The target is the bacterial arsenic resistance transcriptional regulator ArsR.

Target sequence: MKKQEAVSMFDALASELRLDIVKLLVRFGEDGLVAGEIGSQLNIPPTNLSFHLKALAHSGLIYAEQEGRFQRYRANTSALMGLVDYLMEECCAQQTKLKTNACEPSRQKL

Starting minibinder: MEEILRQLSPESRRRAKRAIERADPGEELGAIIYDVAISLNRADRRIIERLFDDYPMSEEDLQEMIRLLRELGQ

The two are predicted to dock like this:
């Protein structure tokens, strides 16, 4: 992960509403949610939601998959874990040989 | 809304108008405004983003924002 990619992700997360969206999609896992369901659960007008969904998708924190006439959104848990790993990559360098998961084991693909 | 948008720099106003002119007519209004915001400098992008964070805007409000951005960019 590049530094600019990490900055883009943090910029997208710097919103209470976008944090709520990401956490909601993490909770729904593989099932994801269509935009209408996200808006209904978080009480967000559909046109406002499209701004936020585009911001999150542009950062790579969520992704959409076409499902008929609707797009289904899912959290990109690999990107989220990649961001954590980026921050922690030097975590145990002083204590152990350089293992990226030495301080916090990462799950393989979520 | 208009008072907040008048805080945009003259360069940002021109960029916003161009971004709106390039928008796909079938694109959602919120998505169009995101494309506007990302085309601006960081300070002016924050101005747009705060409108979406602070106000639940109707479709009519977003149409008005687009109209204002076109006018300010002239």
């Amino acid at each position: 992960m590049k530094k600019q990619e990490a900055v883009s992700m943090f910029d997208a997360l710097a919103s209470e509403l976008r944090l709520d969206i990401v956490k909601l999609l993490v909770r729904f896992g593989e099932d994801g949610l269509v935009a209408g369901e996200i808006g209904s659960q978080l009480n967000i007008p559909p046109t406002n939601l499209s701004f936020h969904l585009k911001a999150l998708a542009h950062s790579g924190l969520i992704y959409a998959e076409q499902e008929g006439r609707f797009q289904r959104y899912r959290a990109n848990t690999s990107a989220l874990m990649g961001l954590v790993d980026y921050l922690m990559e030097e975590c145990c360098a002083q204590q152990t040989k350089l293992k990226t998961n030495a301080c916090e084991p990462s799950r393989q693909k979520l | 809304m208009e008072e907040i948008l008048r805080q945009l720099s003259p360069e940002s106003r021109r960029r916003a108008k161009r971004a709106i002119e390039r928008a796909d007519p079938g694109e959602e209004l919120g998505a169009i405004i995101y494309d506007v915001a990302i085309s601006l400098n960081r300070a002016d992008r924050r101005i747009i983003e705060r409108l979406f964070d602070d106000y639940p805007m109707s479709e009519e409000d977003l149409q008005e924002m687009i109209r204002l951005l076109r006018e300010l960019g002239q």

Nothing here has been tested at the bench: every structure and every effect on binding is a model's prediction.

## Candidate 1

Our model suggests that A31->E + F52->G + L62->R severely hinders recognition of the target. In the starting binder, the backbone of A31 hydrogen-bonds to target S50, F52 lies against target N48 and F51, and L62 rests on target T47. The substitutions remove an aromatic ring and put charges at two nonpolar positions. No reliable bound structure emerges, and the damage can't be assigned to any one change.

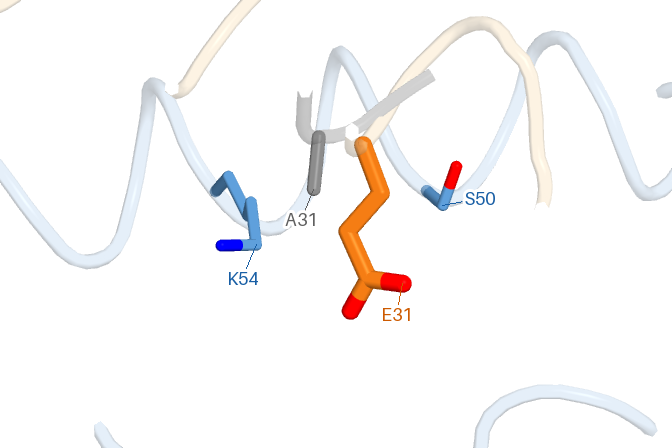
A31->E near target S50 and K54, with the old side chain in gray, the new one in orange and target residues in blue. Dashes in these pictures mark polar contacts in a single prediction; only those that persist from model to model count as bonds in the text.

## Candidate 2

The binder with E49->D should bind the target more avidly than the baseline. In the binder's fourth helix, glutamate leans on target F51, whereas aspartate forms a salt bridge with target R18. The shorter side chain seems to put its charge in a more useful place.

Nearby, binder I48 now meets target F51, and the backbone of binder F52 hydrogen-bonds to target N48 and H52. The binder gives up its E28 and A31 contacts with target S50 and its R46 salt bridge with target D11. This becomes the baseline.

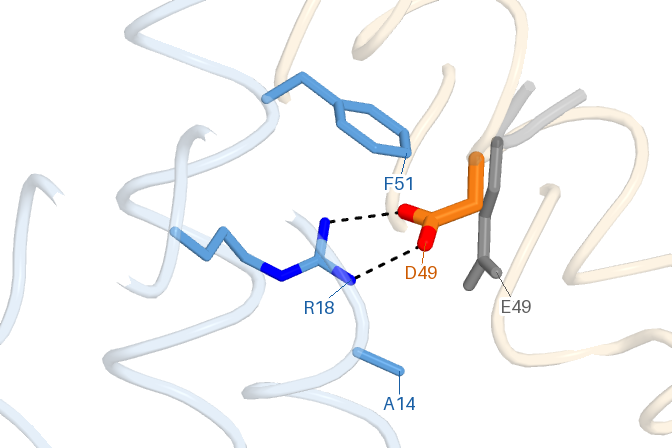
E49->D with target A14, R18 and F51.

## Candidate 3

With F52->S + M57->T + E59->Q, binding drops sharply, per the model. Serine 52 still touches target F51 but loses the backbone hydrogen bonds to target N48 and H52. In the following loop, threonine 57 loses methionine's backbone bonds to target T47 and N48. Glutamine 59 sits closer against target T47, but the loss of so much backbone pairing probably outweighs that.

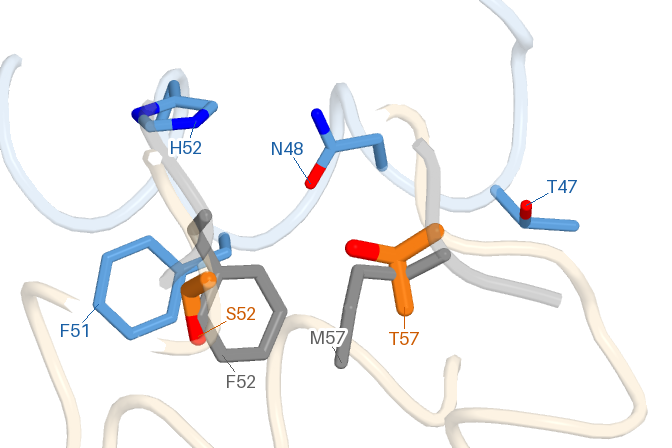
F52->S and M57->T with target T47, N48, F51 and H52.

## Candidate 4

For the L51->Y + D53->Q + L62->F variant, we'd expect binding to be much weaker than the baseline's. Binder D53 hydrogen-bonds to target S15, while glutamine only grazes that region. Position 51 loses its faint contact with target N48, and phenylalanine 62 spreads across target T47 and N48. Binder F52 also loses its backbone bonds, so the changes may together unseat the fourth helix.

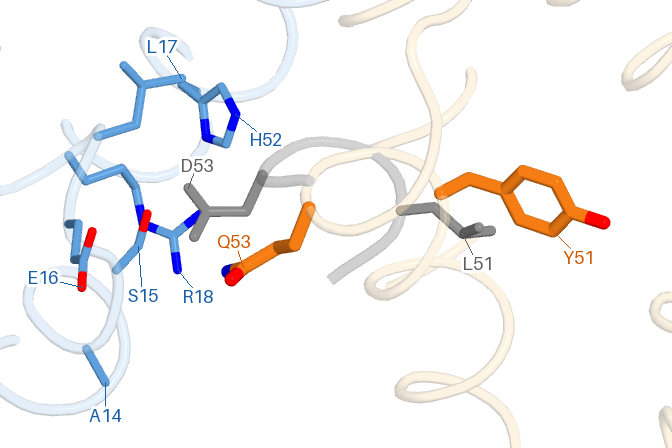
D53->Q and L51->Y with target residues A14 through R18 and H52.

## Candidate 5

Our model suggests that D49->E + F52->G + I66->L greatly hinders recognition, leaving no trustworthy bound structure. Position 49 gives up the aspartate that pairs with target R18, and binder I66 has no consistent target contact to lose. Glycine 52 is a natural suspect, since it removes a ring from the interface and tends to destabilize helices, but it isn't tested alone.

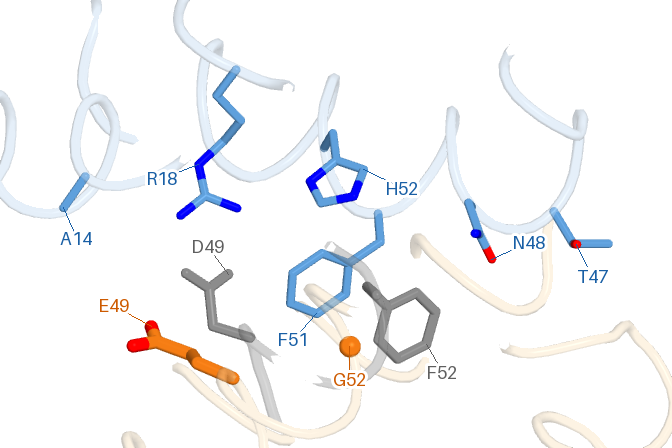
F52->G and D49->E with target R18, N48, F51 and H52.

## Candidate 6

The I33->M binder should hold the target more avidly than the baseline. Isoleucine, in the binder's third helix, only brushes target F51. Methionine is longer and more flexible, and it settles against the ring, a plausible source of the gain. Binder P56 also meets target P45, while binder M57 stops leaning on target N48. I33->M joins the baseline.

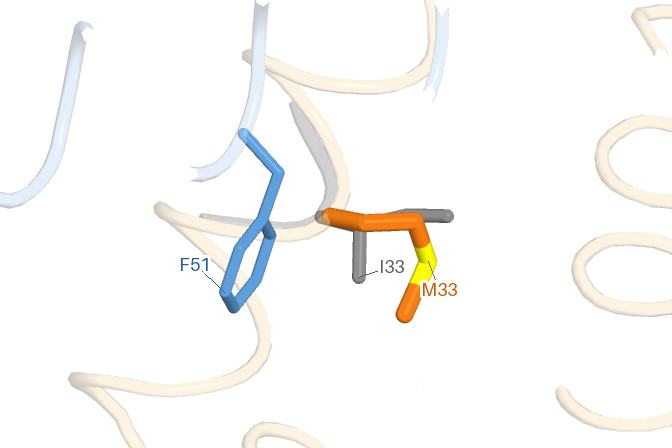
I33->M beside target F51.

## Candidate 7

With Y34->F, binding holds steady, per the model. Both rings lie against target F51, K54, A55 and H58. Only tyrosine hydrogen-bonds to H58, so the ring appears to matter more than its hydroxyl. The baseline keeps tyrosine.

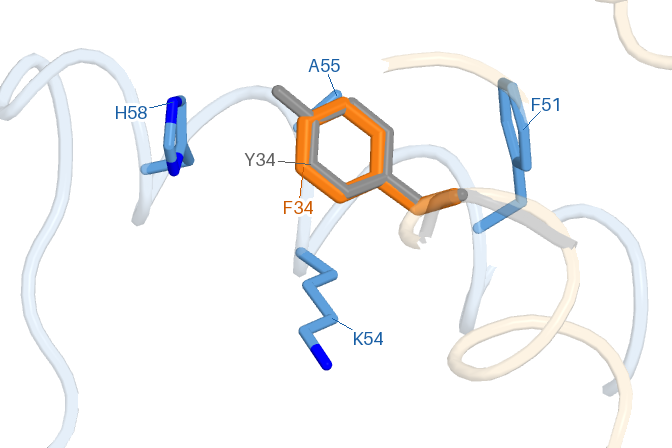
Y34->F with target F51, K54, A55 and H58.

## Candidate 8

For E28->K, we'd expect binding on par with the baseline's. This binder loop position rests on target S50 with either charge, which suggests that charge counts for little here. Glutamate stays.

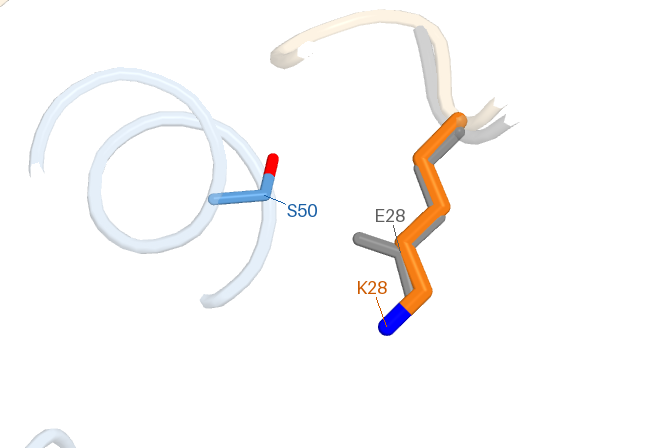
E28->K beside target S50.

## Candidate 9

Our model suggests that E28->L + I38->Y + L62->R strongly hinders recognition. In the baseline, these positions touch target S50, H58 (lightly) and T47, respectively, but the variant has no dependable binding geometry. Arginine could be a poor substitute for the compact, nonpolar leucine against target T47, though either of the other changes could be responsible.

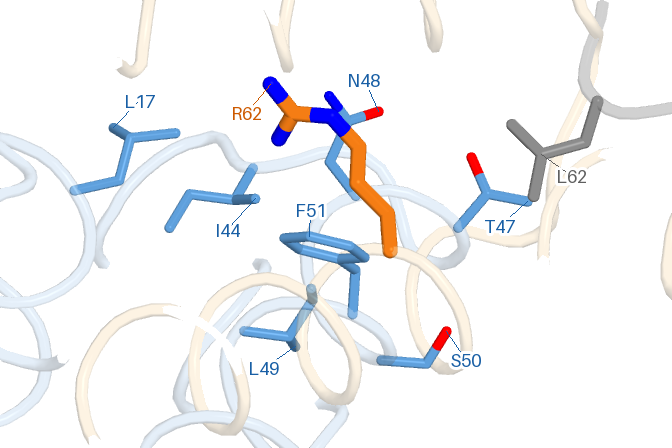
L62->R laid onto the earlier design's pose, with target L17, T47, N48 and F51.

## Candidate 10

The binder with Y34->F + I38->Q + D53->E should bind more avidly than the baseline. Phenylalanine 34 keeps the ring contacts, and glutamine 38 skims target H58 as isoleucine did. Glutamate 53 retains the hydrogen bond to target S15, and also reaches the backbone of target E16 and L17 and lies against L17.

Those target residues begin a helix, where exposed backbone NH groups welcome a negative charge. That may outweigh both the nearby acid of target E16 and a lost contact between binder P56 and target P45. D53->E is a plausible contributor, but it isn't isolated. All three substitutions enter the baseline.

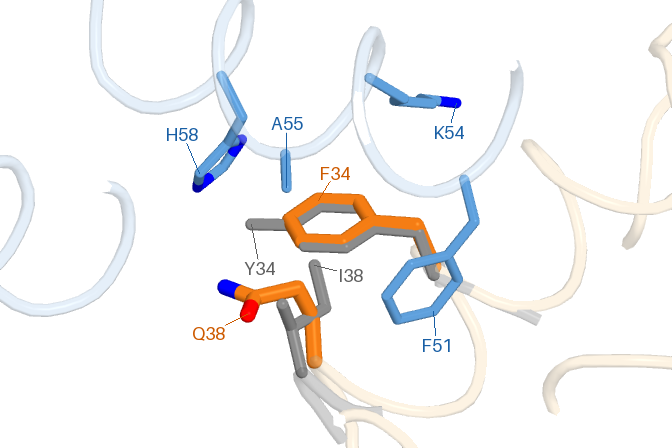
Y34->F and I38->Q with target F51, K54, A55 and H58.

## Candidate 11

With G30->Y, predicted binding holds steady. In the third helix, a backbone hydrogen bond to target S50 gives way to a ring lying on target S50 and K54. Binder E27 and D35 lose their salt bridges with that lysine, while binder R45 gains one with target D11, and binder M57 settles onto target T47 and N48. The trades seem to cancel, and glycine stays.

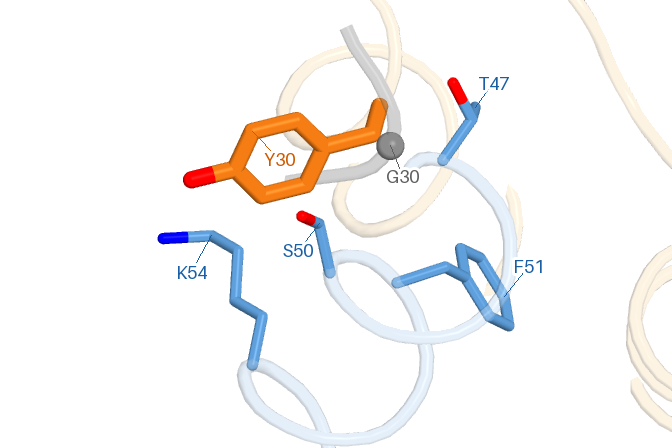
G30->Y with target T47, S50, F51 and K54.

## Candidate 12

For E28->M + F52->Q + E53->L, we'd expect far weaker binding than the baseline's. No credible complex is predicted. Besides changing the loop contact with target S50, this replaces the ring against target F51 with a polar group, and the acid at target S15 with a side chain that cannot hydrogen-bond. Either mismatch could be costly.

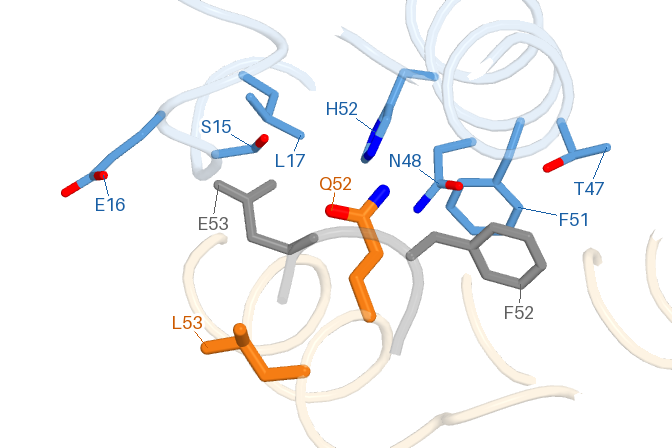
F52->Q and E53->L laid onto the earlier design's pose, with target S15, E16, L17, N48, F51 and H52.

## Candidate 13

Our model suggests that E28->Q does not affect recognition. Glutamine rests on target S50 as glutamate does, and losing the contact between binder A37 and target F51 has no evident cost. Acidic, basic and neutral side chains have all served at position 28. The baseline is unchanged.

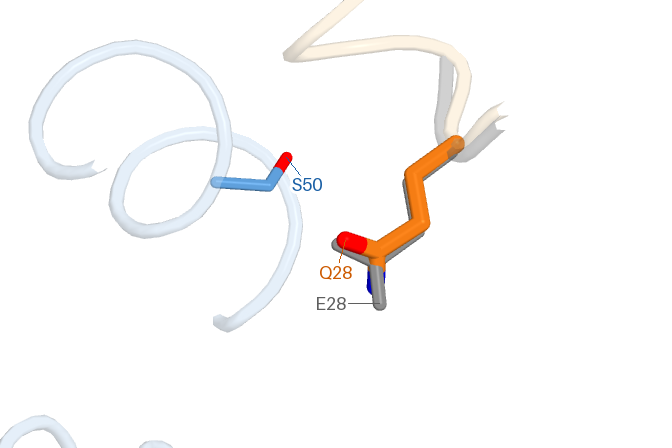
E28->Q beside target S50.

## Candidate 14

The S58->N binder should bind about as avidly as the baseline. This binder loop residue only grazes target T47, and the larger polar side chain finds no new partner. Serine stays.

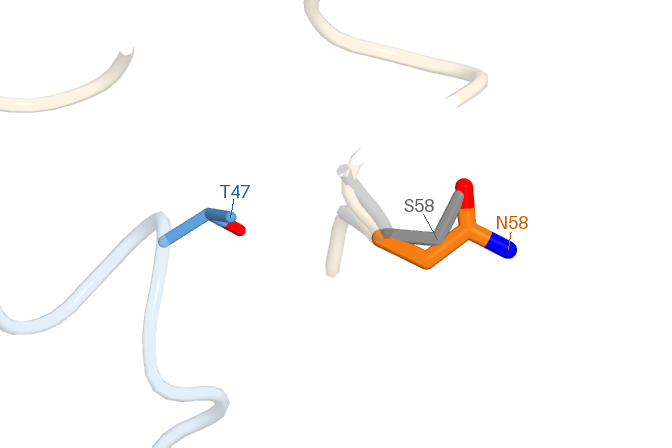
S58->N beside target T47.

## Candidate 15

With S58->A, binding again holds steady, per the model. Alanine makes the same glancing contact with target T47, so serine's hydroxyl appears dispensable. The substitution isn't carried forward.

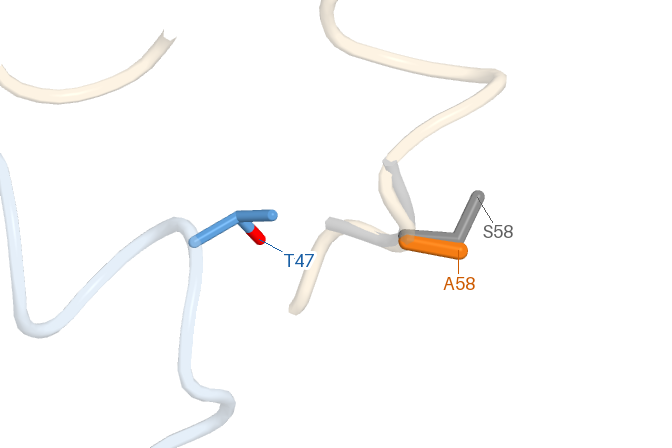
S58->A beside target T47.

## Candidate 16

For D49->S + Y55->A + S58->E, we'd expect binding to be weaker than the baseline's. Serine 49 touches target F51 but cannot form the salt bridge with target R18, and binder I48 comes away from F51. Alanine 55 preserves the backbone bond to target N48, and glutamate 58 remains peripheral. The missing salt bridge is a reasonable explanation, though the three changes aren't separated.

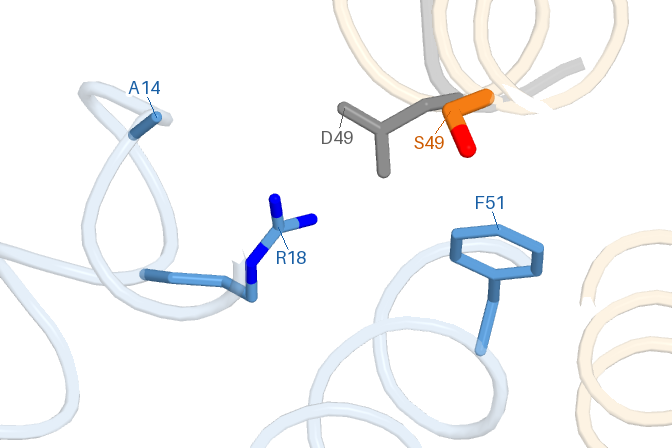
D49->S with target A14, R18 and F51.

## Candidate 17

Our model suggests that E53->M hinders recognition. Methionine still lies against target S15, but the hydrogen bonds to S15 and to the backbone of target E16 and L17 disappear. It avoids the like-charge pairing with E16, yet that apparently doesn't repay the lost bonds. Glutamate stays.

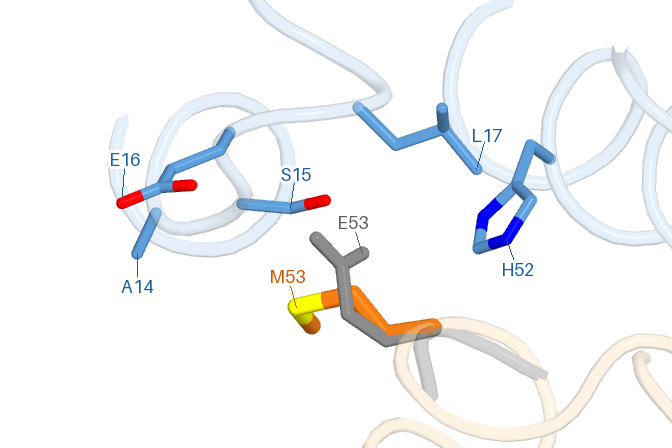
E53->M with target S15, E16, L17 and H52.

## Candidate 18

The E53->Y binder should bind much less avidly than the baseline. Tyrosine lies on target E16 and L17 and hydrogen-bonds to E16, but loses glutamate's bonds to target S15 and the backbone. A bulky, uncharged ring seems a poor match for the start of this target helix.

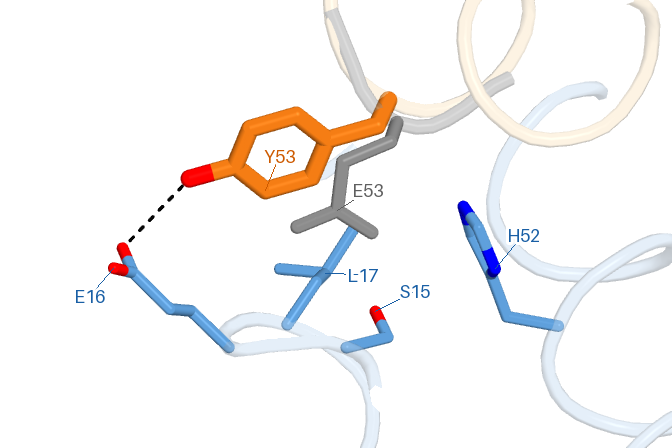
E53->Y with target S15, E16, L17 and H52.

## Candidate 19

With F52->Q alone, binding drops steeply, per the model. Glutamine still touches target F51, keeps the backbone bond to target N48 and even adds a side-chain bond to it. However, the backbone bond to target H52 goes, as do binder E53's bond to target L17 and binder Y55's to target N48. Phenylalanine probably seats this whole stretch of the binder, which would fit the poor predictions for variants carrying glycine or serine here.

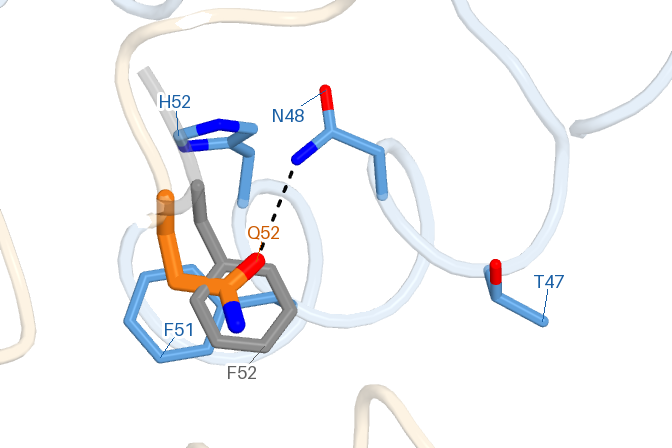
F52->Q with target T47, N48, F51 and H52.

## The resulting design

The best design overall is candidate 10, which carries I33->M + Y34->F + I38->Q + E49->D + D53->E and is predicted to bind far better than the starting binder.

Final sequence: MEEILRQLSPESRRRAKRAIERADPGEELGAIMFDVAQSLNRADRRIIDRLFEDYPMSEEDLQEMIRLLRELGQ

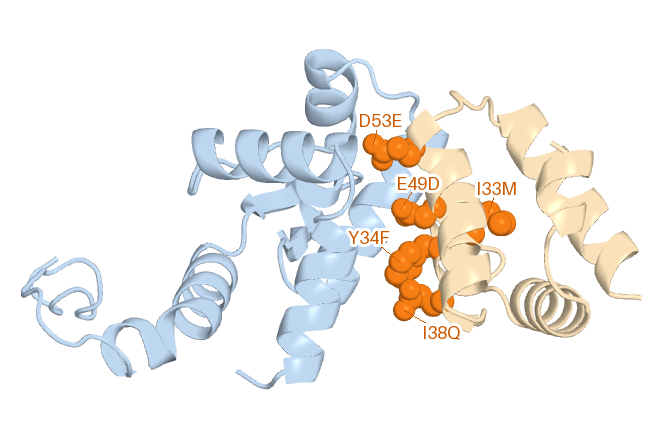
The whole final complex, with the target in pale blue, the binder in pale orange and side chains that differ from the start as orange spheres.

## What the predictions favor

The predictions favor a nonpolar cluster around target F51, built from binder M33, F34, A37, I48 and F52. Position 33 does better with methionine than isoleucine, position 34 accepts either phenylalanine or tyrosine, and position 52 does best with its phenylalanine.

Around that cluster, they favor well-placed acids on the binder: a short aspartate at 49 for target R18, and glutamate at 53 for target S15 and the helix backbone just after it. Binder E27 and D35 pair with target K54, although other contacts can apparently replace them. The backbones of binder F52, Y55 and M57 all hydrogen-bond to target N48, and binder L62 rests on target T47.

Binder positions 28 and 58 tolerate every single substitution tried. The clearest things to avoid are glutamine at 52 and methionine or tyrosine at 53. Glycine or serine at 52, serine at 49 and arginine at 62 also look risky, though they appear only alongside other changes.